Side-chain replacements in a minibinder against a Micromonospora immunity protein

The target was a contact-dependent growth inhibition system immunity protein from Micromonospora.

Target sequence: MATIEQLERSVWPDPGSDASFLVTRCAHLRRKPLAEFTVEDLRMMLGQEIGVPALLPLAVQVLLRDPLVEGDYYPGDLLSNVLRLPD

Starting binder sequence: MSEKERRIEELAEAFEEEGDPAEDLEEALEEMREAAAAGDPSVVEALREALRIIAEDPENMLKILRILKYYLVRAKTREDLEEAFAEVKEILRQ

Backbone model:
Amino acid sequence: MATIEQLERSVWPDPGSDASFLVTRCAHLRRKPLAEFTVEDLRMMLGQEIGVPALLPLAVQVLLRDPLVEGDYYPGDLLSNVLRLPD
Amino acid sequence: MSEKERRIEELAEAFEEEGDPAEDLEEALEEMREAAAAGDPSVVEALREALRIIAEDPENMLKILRILKYYLVRAKTREDLEEAFAEVKEILRQ
């Protein structure tokens, strides 16, 4: 099953023991099978601009089913992060 | 540069004169949430139609989202939001 790490052919070093939750979670998500990504996984990674070529098409499919879908924060939080992406 | 990309550059120049687009984008999202909470599906369905166009063009998703964002930051009312989504659909249907 494809992961961001595999698609980018780039391995991030393990985060240090003092890394924030966000840093640690994003590093973990780079190794997570794309097929298992939740709405909150997409929201978080796209908010950090990590894995965008792989994740953006997945996020658009999720938004087609529910444009105002809520991750962990508020209705439309995934859409907000998608619209804020730089090109 | 494609005609779509040229249109994006023109809009980016115009928006530099209007201030912080992130705040305007959050106001548009709040209006969409309020419409949905009021039971008015029209804004969300207009957004879904724009998203369908984006989904059909994987190579240009970021550029099309940039066009949508520029129209959304100018929208002040639910009617403006519907018009913004309709404009994106019309521009990209070509």
């Amino acid at each position: 099953m494809a992961t961001i790490e595999q698609l980018e052919r780039s391995v991030w070093p393990d985060p240090g023991s003092d890394a924030s939750f966000l840093v640690t979670r994003c590093a973990h998500l780079r190794r997570k099978p794309l097929a298992e990504f939740t709405v909150e996984d997409l929201r978080m990674m796209l908010g950090q601009e990590i894995g965008v070529p792989a994740l953006l098409p997945l996020a658009v499919q999720v938004l087609l089913r529910d444009p105002l879908v809520e991750g962990d924060y508020y209705p439309g939080d995934l859409l907000s992060n998608v619209l804020r992406l730089p090109d | 540069m494609s005609e779509k990309e040229r249109r994006i550059e023109e809009l980016a120049e115009a928006f530099e004169e209007e201030g912080d687009p992130a705040e305007d984008l959050e106001e548009a999202l709040e209006e969409m949430r309020e419409a949905a909470a009021a039971g008015d599906p029209s804004v969300v369905e207009a957004l879904r139609e724009a998203l369908r166009i984006i989904a059909e063009d994987p190579e240009n998703m970021l550029k099309i989202l940039r066009i949508l964002k520029y129209y959304l930051v100018r929208a002040k009312t639910r009617e403006d939001l519907e018009e913004a989504f309709a404009e994106v659909k019309e521009i990209l249907r070509q």

All structures and binding outcomes described here were computed, and none was measured.

In the first round, the binder with A12→V and R52→Q was predicted to underperform its parent, the starting design. Binder position 12 made no steady target contact with either side chain, and position 52 only grazed target L64 before and after. Binder L72 lost its packing on target L83, but the contacts gave no clear explanation.

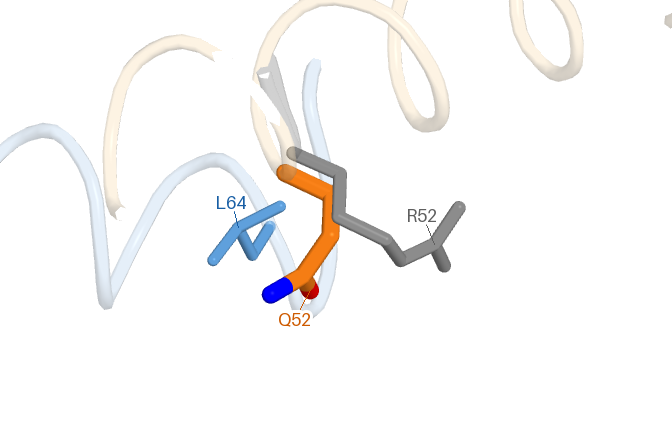
R52→Q beside target L64, with the old side chain in gray, the new one in orange and target residues in blue. These views use one predicted model apiece and draw its polar contacts as dashes; the description keeps to bonds found in a majority of the models.

With A55→L and L72→D, the binder was predicted to grip the target far worse, and no reliable pose emerged. In the parent, A55 lay at the fringe of target V60, Q61 and L64, while L72 packed on target L83. A carboxylate is a poor partner for leucine, so D72 was a plausible cause, although the bulkier L55 could not be excluded.

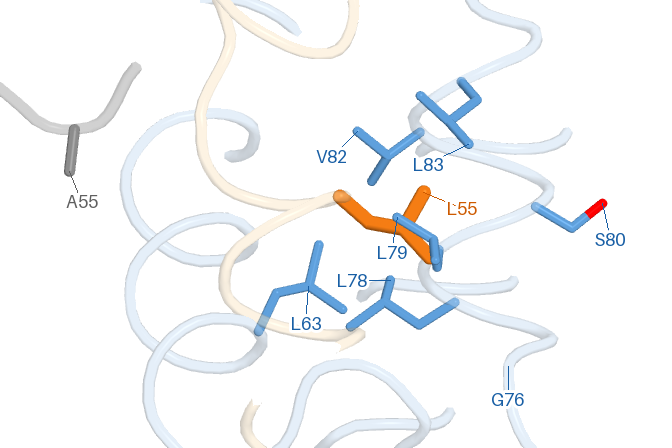
A55→L, with the variant laid onto the parent's pose, shown with target L63, G76, L78, L79, S80, V82 and L83.

For the variant with R33→K and M61→L, the predicted verdict was a severely impaired binder. K33 kept the arginine's hydrogen bond to the backbone of target P75, and L61 packed on target L56, P57 and V60 as methionine had. Binder L68 lost contact with target L83, but such modest changes did not account for so large a decline.

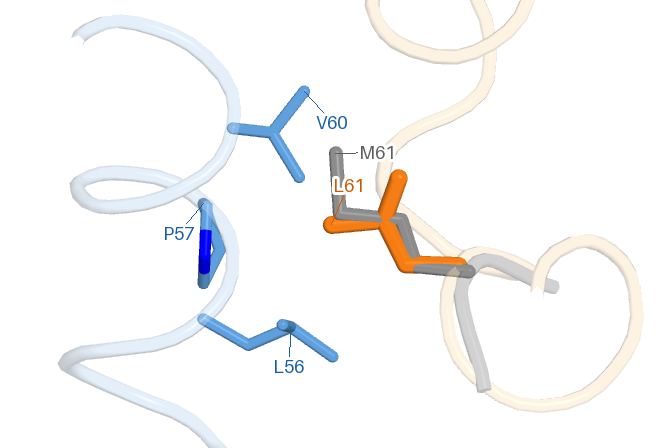
M61→L against target L56, P57 and V60.

R52→K with A55→D was a probable wash for predicted binding, and the parent was retained. K52 stayed marginal to target L64, while D55 gained packing on target V60 and L64. This edge of the interface appeared to tolerate an acid, perhaps because its charge could remain exposed to water.

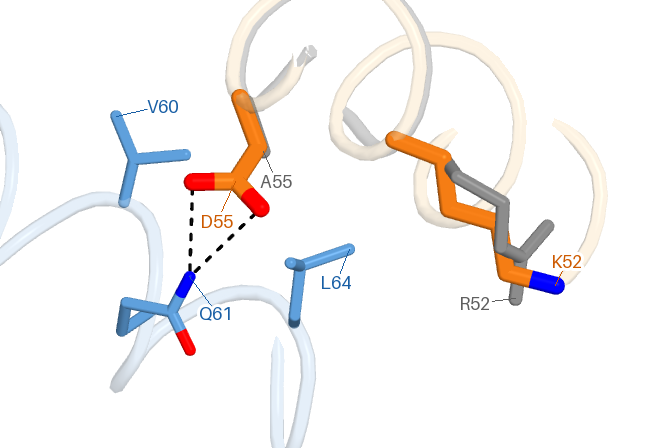
A55→D and R52→K near target V60, Q61 and L64.

E26→D with L29→G greatly weakened predicted binding. On the binder's second helix, E26 had formed a hydrogen bond to target S80 and a salt bridge with target R84, and L29 had packed on target L79 and S80. Both new residues merely brushed target L83. Aspartate probably lacked the reach of glutamate, while glycine removed a nonpolar side chain and may have loosened the helix.

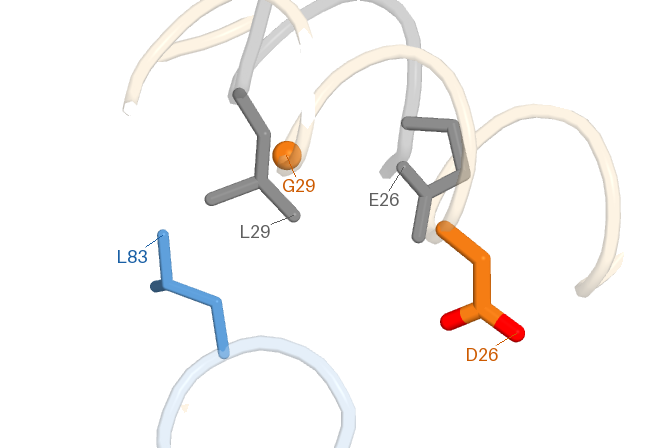
L29→G and E26→D near target L83, with the parent laid onto the new pose.

Placed in the parent, R52→L and L72→D seemed highly unfavorable to predicted binding. The complex could not be modelled with confidence, so no new contacts could be assigned. R52 had contributed little direct contact, and the recurrence of this outcome with D72 pointed to the charge replacing a leucine beside target L83, though that replacement was never tested alone.

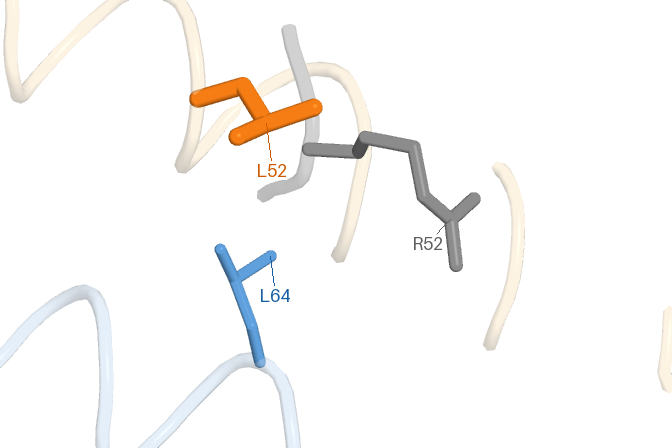
R52→L beside target L64.

The binder with A22→E and R33→H was expected to bind less well than the parent. E22 lost the alanine's faint contact with target R84 and formed no salt bridge. H33 packed on target Y74 but gave up the arginine's packing and backbone hydrogen bond at target P75, possibly because histidine was too short to reach that loop residue.

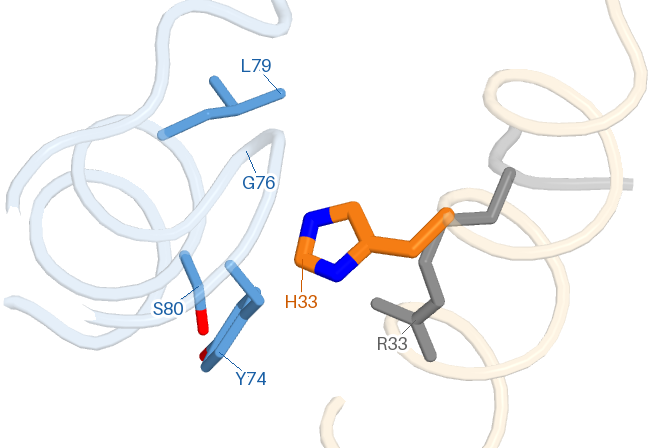
R33→H with target Y74, G76, L79 and S80, the parent laid onto the new pose.

With I54→F and L62→F, the modelled grip on the target was much poorer. F54 added target L56 to its contact with V60, and F62 kept target V52 and L56 but traded L85 for D87. Binder M61 meanwhile lost target P57 and V60, suggesting that the rigid rings crowded a hydrophobic patch already well covered by aliphatic side chains.

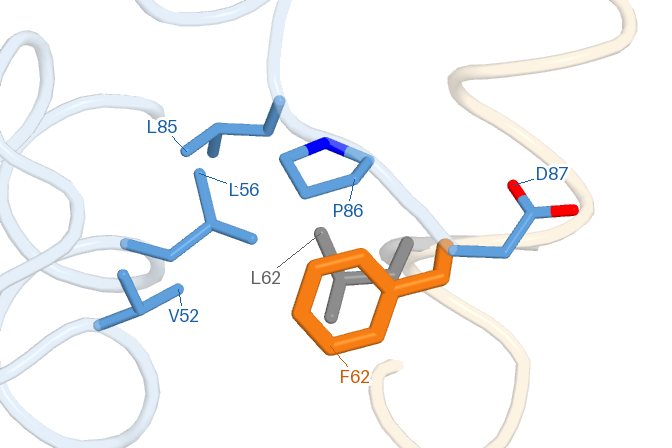
L62→F among target V52, L56, L85, P86 and D87.

The predicted verdict on A36→W with L65→R was a much weaker binder. W36 packed on target L68, which alanine had scarcely reached. L65 had rested on target L56 and V82, whereas R65 hydrogen-bonded to the target backbone at V82, L83, L85 and P86 and formed a salt bridge with target D87. These bonds may not have repaid the cost of burying a charge, and binder L62 and L72 also lost hydrophobic contacts.

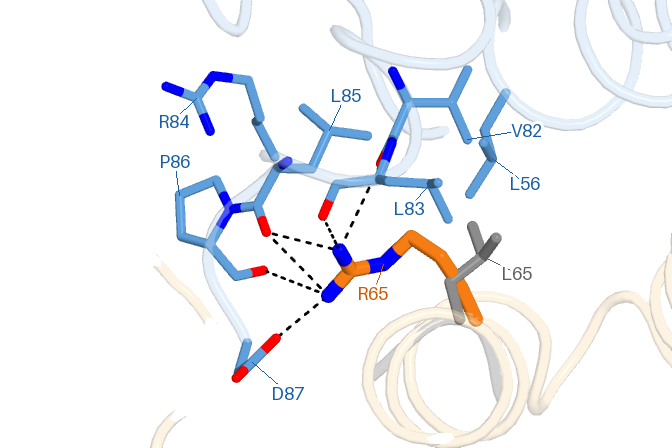
L65→R with target L56, V82, L83, R84, L85, P86 and D87.

L25→G with A55→Q amounted to a large probable impairment in the model. Glycine abolished the packing of binder L25 on target L83, while Q55 gained packing on target V60 and L64. The pose shifted, and binder L29, R33 and V44 each lost a contact. Because position 55 had accepted aspartate, the glycine in the second helix was the likelier cause.

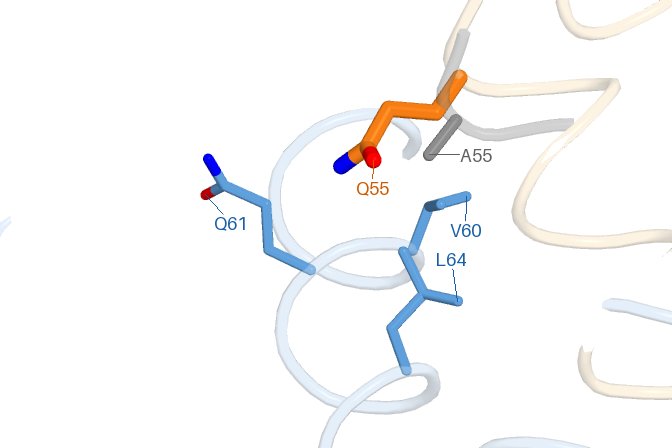
A55→Q near target V60, Q61 and L64.

L51→M with L62→K weakened predicted binding. M51, on the binder's third helix, kept target L63 and L64 but exchanged P67 for L79. K62 left the hydrophobic patch of target V52, L56 and L85 and packed only on D87, without a salt bridge. The loss of that nonpolar cover offered the simpler explanation.

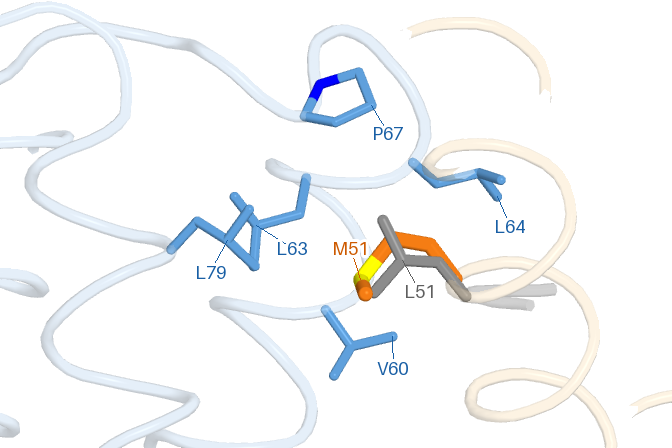
L51→M among target V60, L63, L64, P67 and L79.

It seemed that I8→L and R66→N favored predicted binding, and this variant became the parent. Position 8 had no steady target contact either way. N66 still packed on target D87 but lost the arginine's salt bridge, which was apparently dispensable. On the second helix, binder E30 and R33 gained hydrogen bonds to target S80 while L25 and L29 lost some packing. The gain could not be assigned to either replacement.

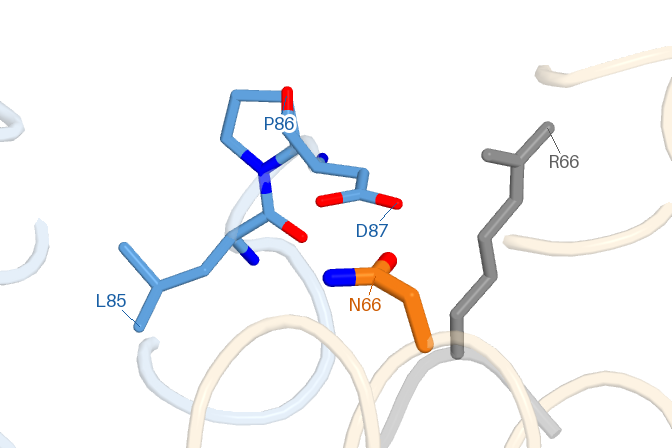
R66→N beside target L85, P86 and D87.

The binder with L62→M and K69→R was predicted to fall short of this new parent. M62 kept target L56 and L85 but lost D87. K69 had packed on target L83 and hydrogen-bonded to the backbone of L83 and L85, whereas R69 made only glancing contact there. The compact amine of lysine may have fitted that site better than a broad guanidinium group.

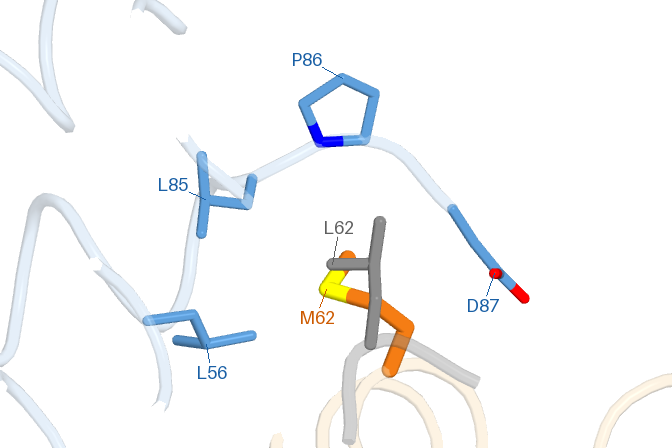
L62→M with target L56, L85, P86 and D87.

With A22→D and L65→A, the binder was predicted to grip the target better, and both replacements were carried forward. D22 packed on target R84, a favorable pairing of charges, although no salt bridge appeared. A65 gave up the leucine's packing on target V82 and L85 and only grazed L83. Binder L25 and L29 regained contact with target L83 and S80, respectively, and binder E26 gained a hydrogen bond to target Y74. The smaller residue at 65 may have let the helices settle differently.

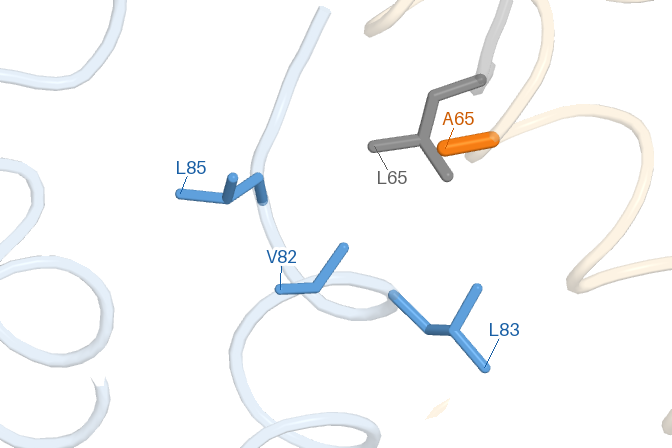
L65→A near target V82, L83 and L85.

For E26→G with K69→R, the computed verdict was an impaired binder. Glycine removed the hydrogen bonds of binder E26 to target Y74 and S80 and its salt bridge with target R84. R69 kept the backbone hydrogen bond to target L83 but lost the packing. Either loss could have contributed.

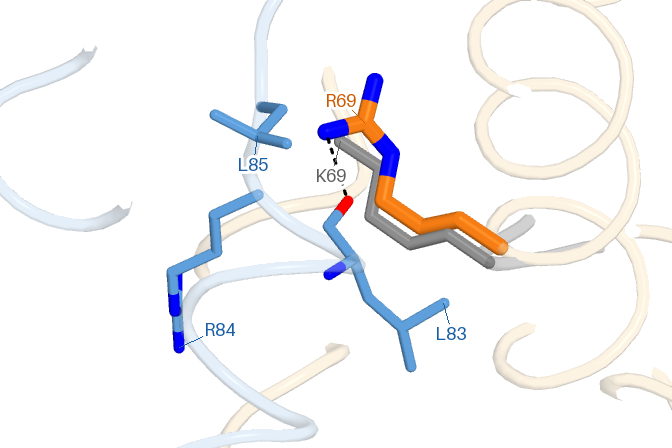
K69→R beside target L83, R84 and L85.

K69→R with K76→R was modelled as a probable impairment, and a large one. R69 reproduced the lysine's hydrogen bond and packing at target L83, and position 76, in a binder loop, made no steady target contact with either residue. The contacts left the decline unexplained.

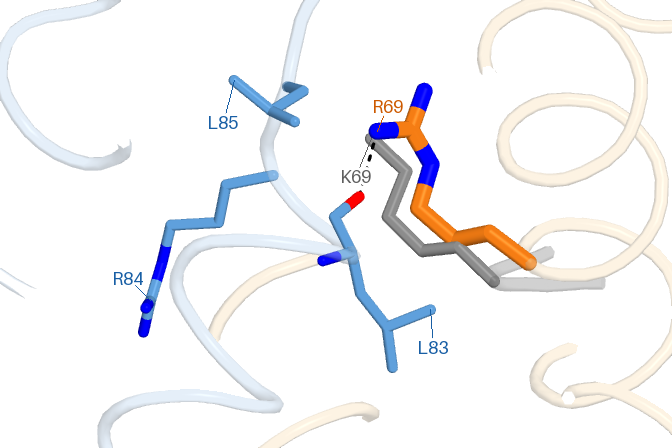
K69→R with target L83, R84 and L85.

A35→H with K69→R also weakened predicted binding. Position 35 stayed clear of the target, and R69 added a backbone hydrogen bond to target L85, while binder D22 lost its packing on target R84. Every variant containing R69 had fared worse than its parent, which implicated the arginine without isolating it.

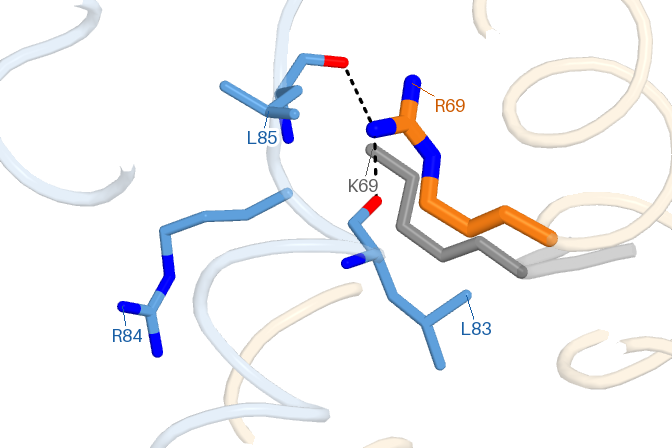
K69→R against target L83, R84 and L85.

The best design overall carried I8→L, A22→D, L65→A and R66→N. It was predicted to bind better than the starting design, with a confidently modelled interface.

Final binder sequence: MSEKERRLEELAEAFEEEGDPDEDLEEALEEMREAAAAGDPSVVEALREALRIIAEDPENMLKIANILKYYLVRAKTREDLEEAFAEVKEILRQ

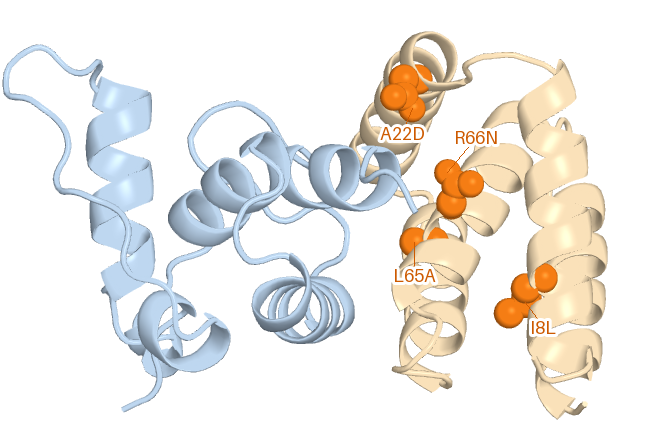
The final complex, with the target in pale blue, the binder in pale orange and the side chains that differ from the start as orange spheres.

Taken together, the predictions favored aliphatic cover for the target's hydrophobic surface: binder L25 on target L83, L29 beside target S80, L51 on target L63, L64 and P67, and M61 and L62 around target L56. Binder V44, L47 and R48, never varied, held the target region around P67. Among polar contacts, they favored E26 reaching target Y74, S80 and R84, R33 at the backbone of target P75, and lysine rather than arginine at binder position 69, against target L83. Alanine at 65 and asparagine at 66 sufficed, and position 55 tolerated an acid.

The predictions disfavored glycine at the second helix's contact positions, aromatic bulk at 54 and 62, and charge at 62, 65 or 72, even where it added hydrogen bonds. Because the replacements were made in pairs, these preferences for individual positions remained inferences.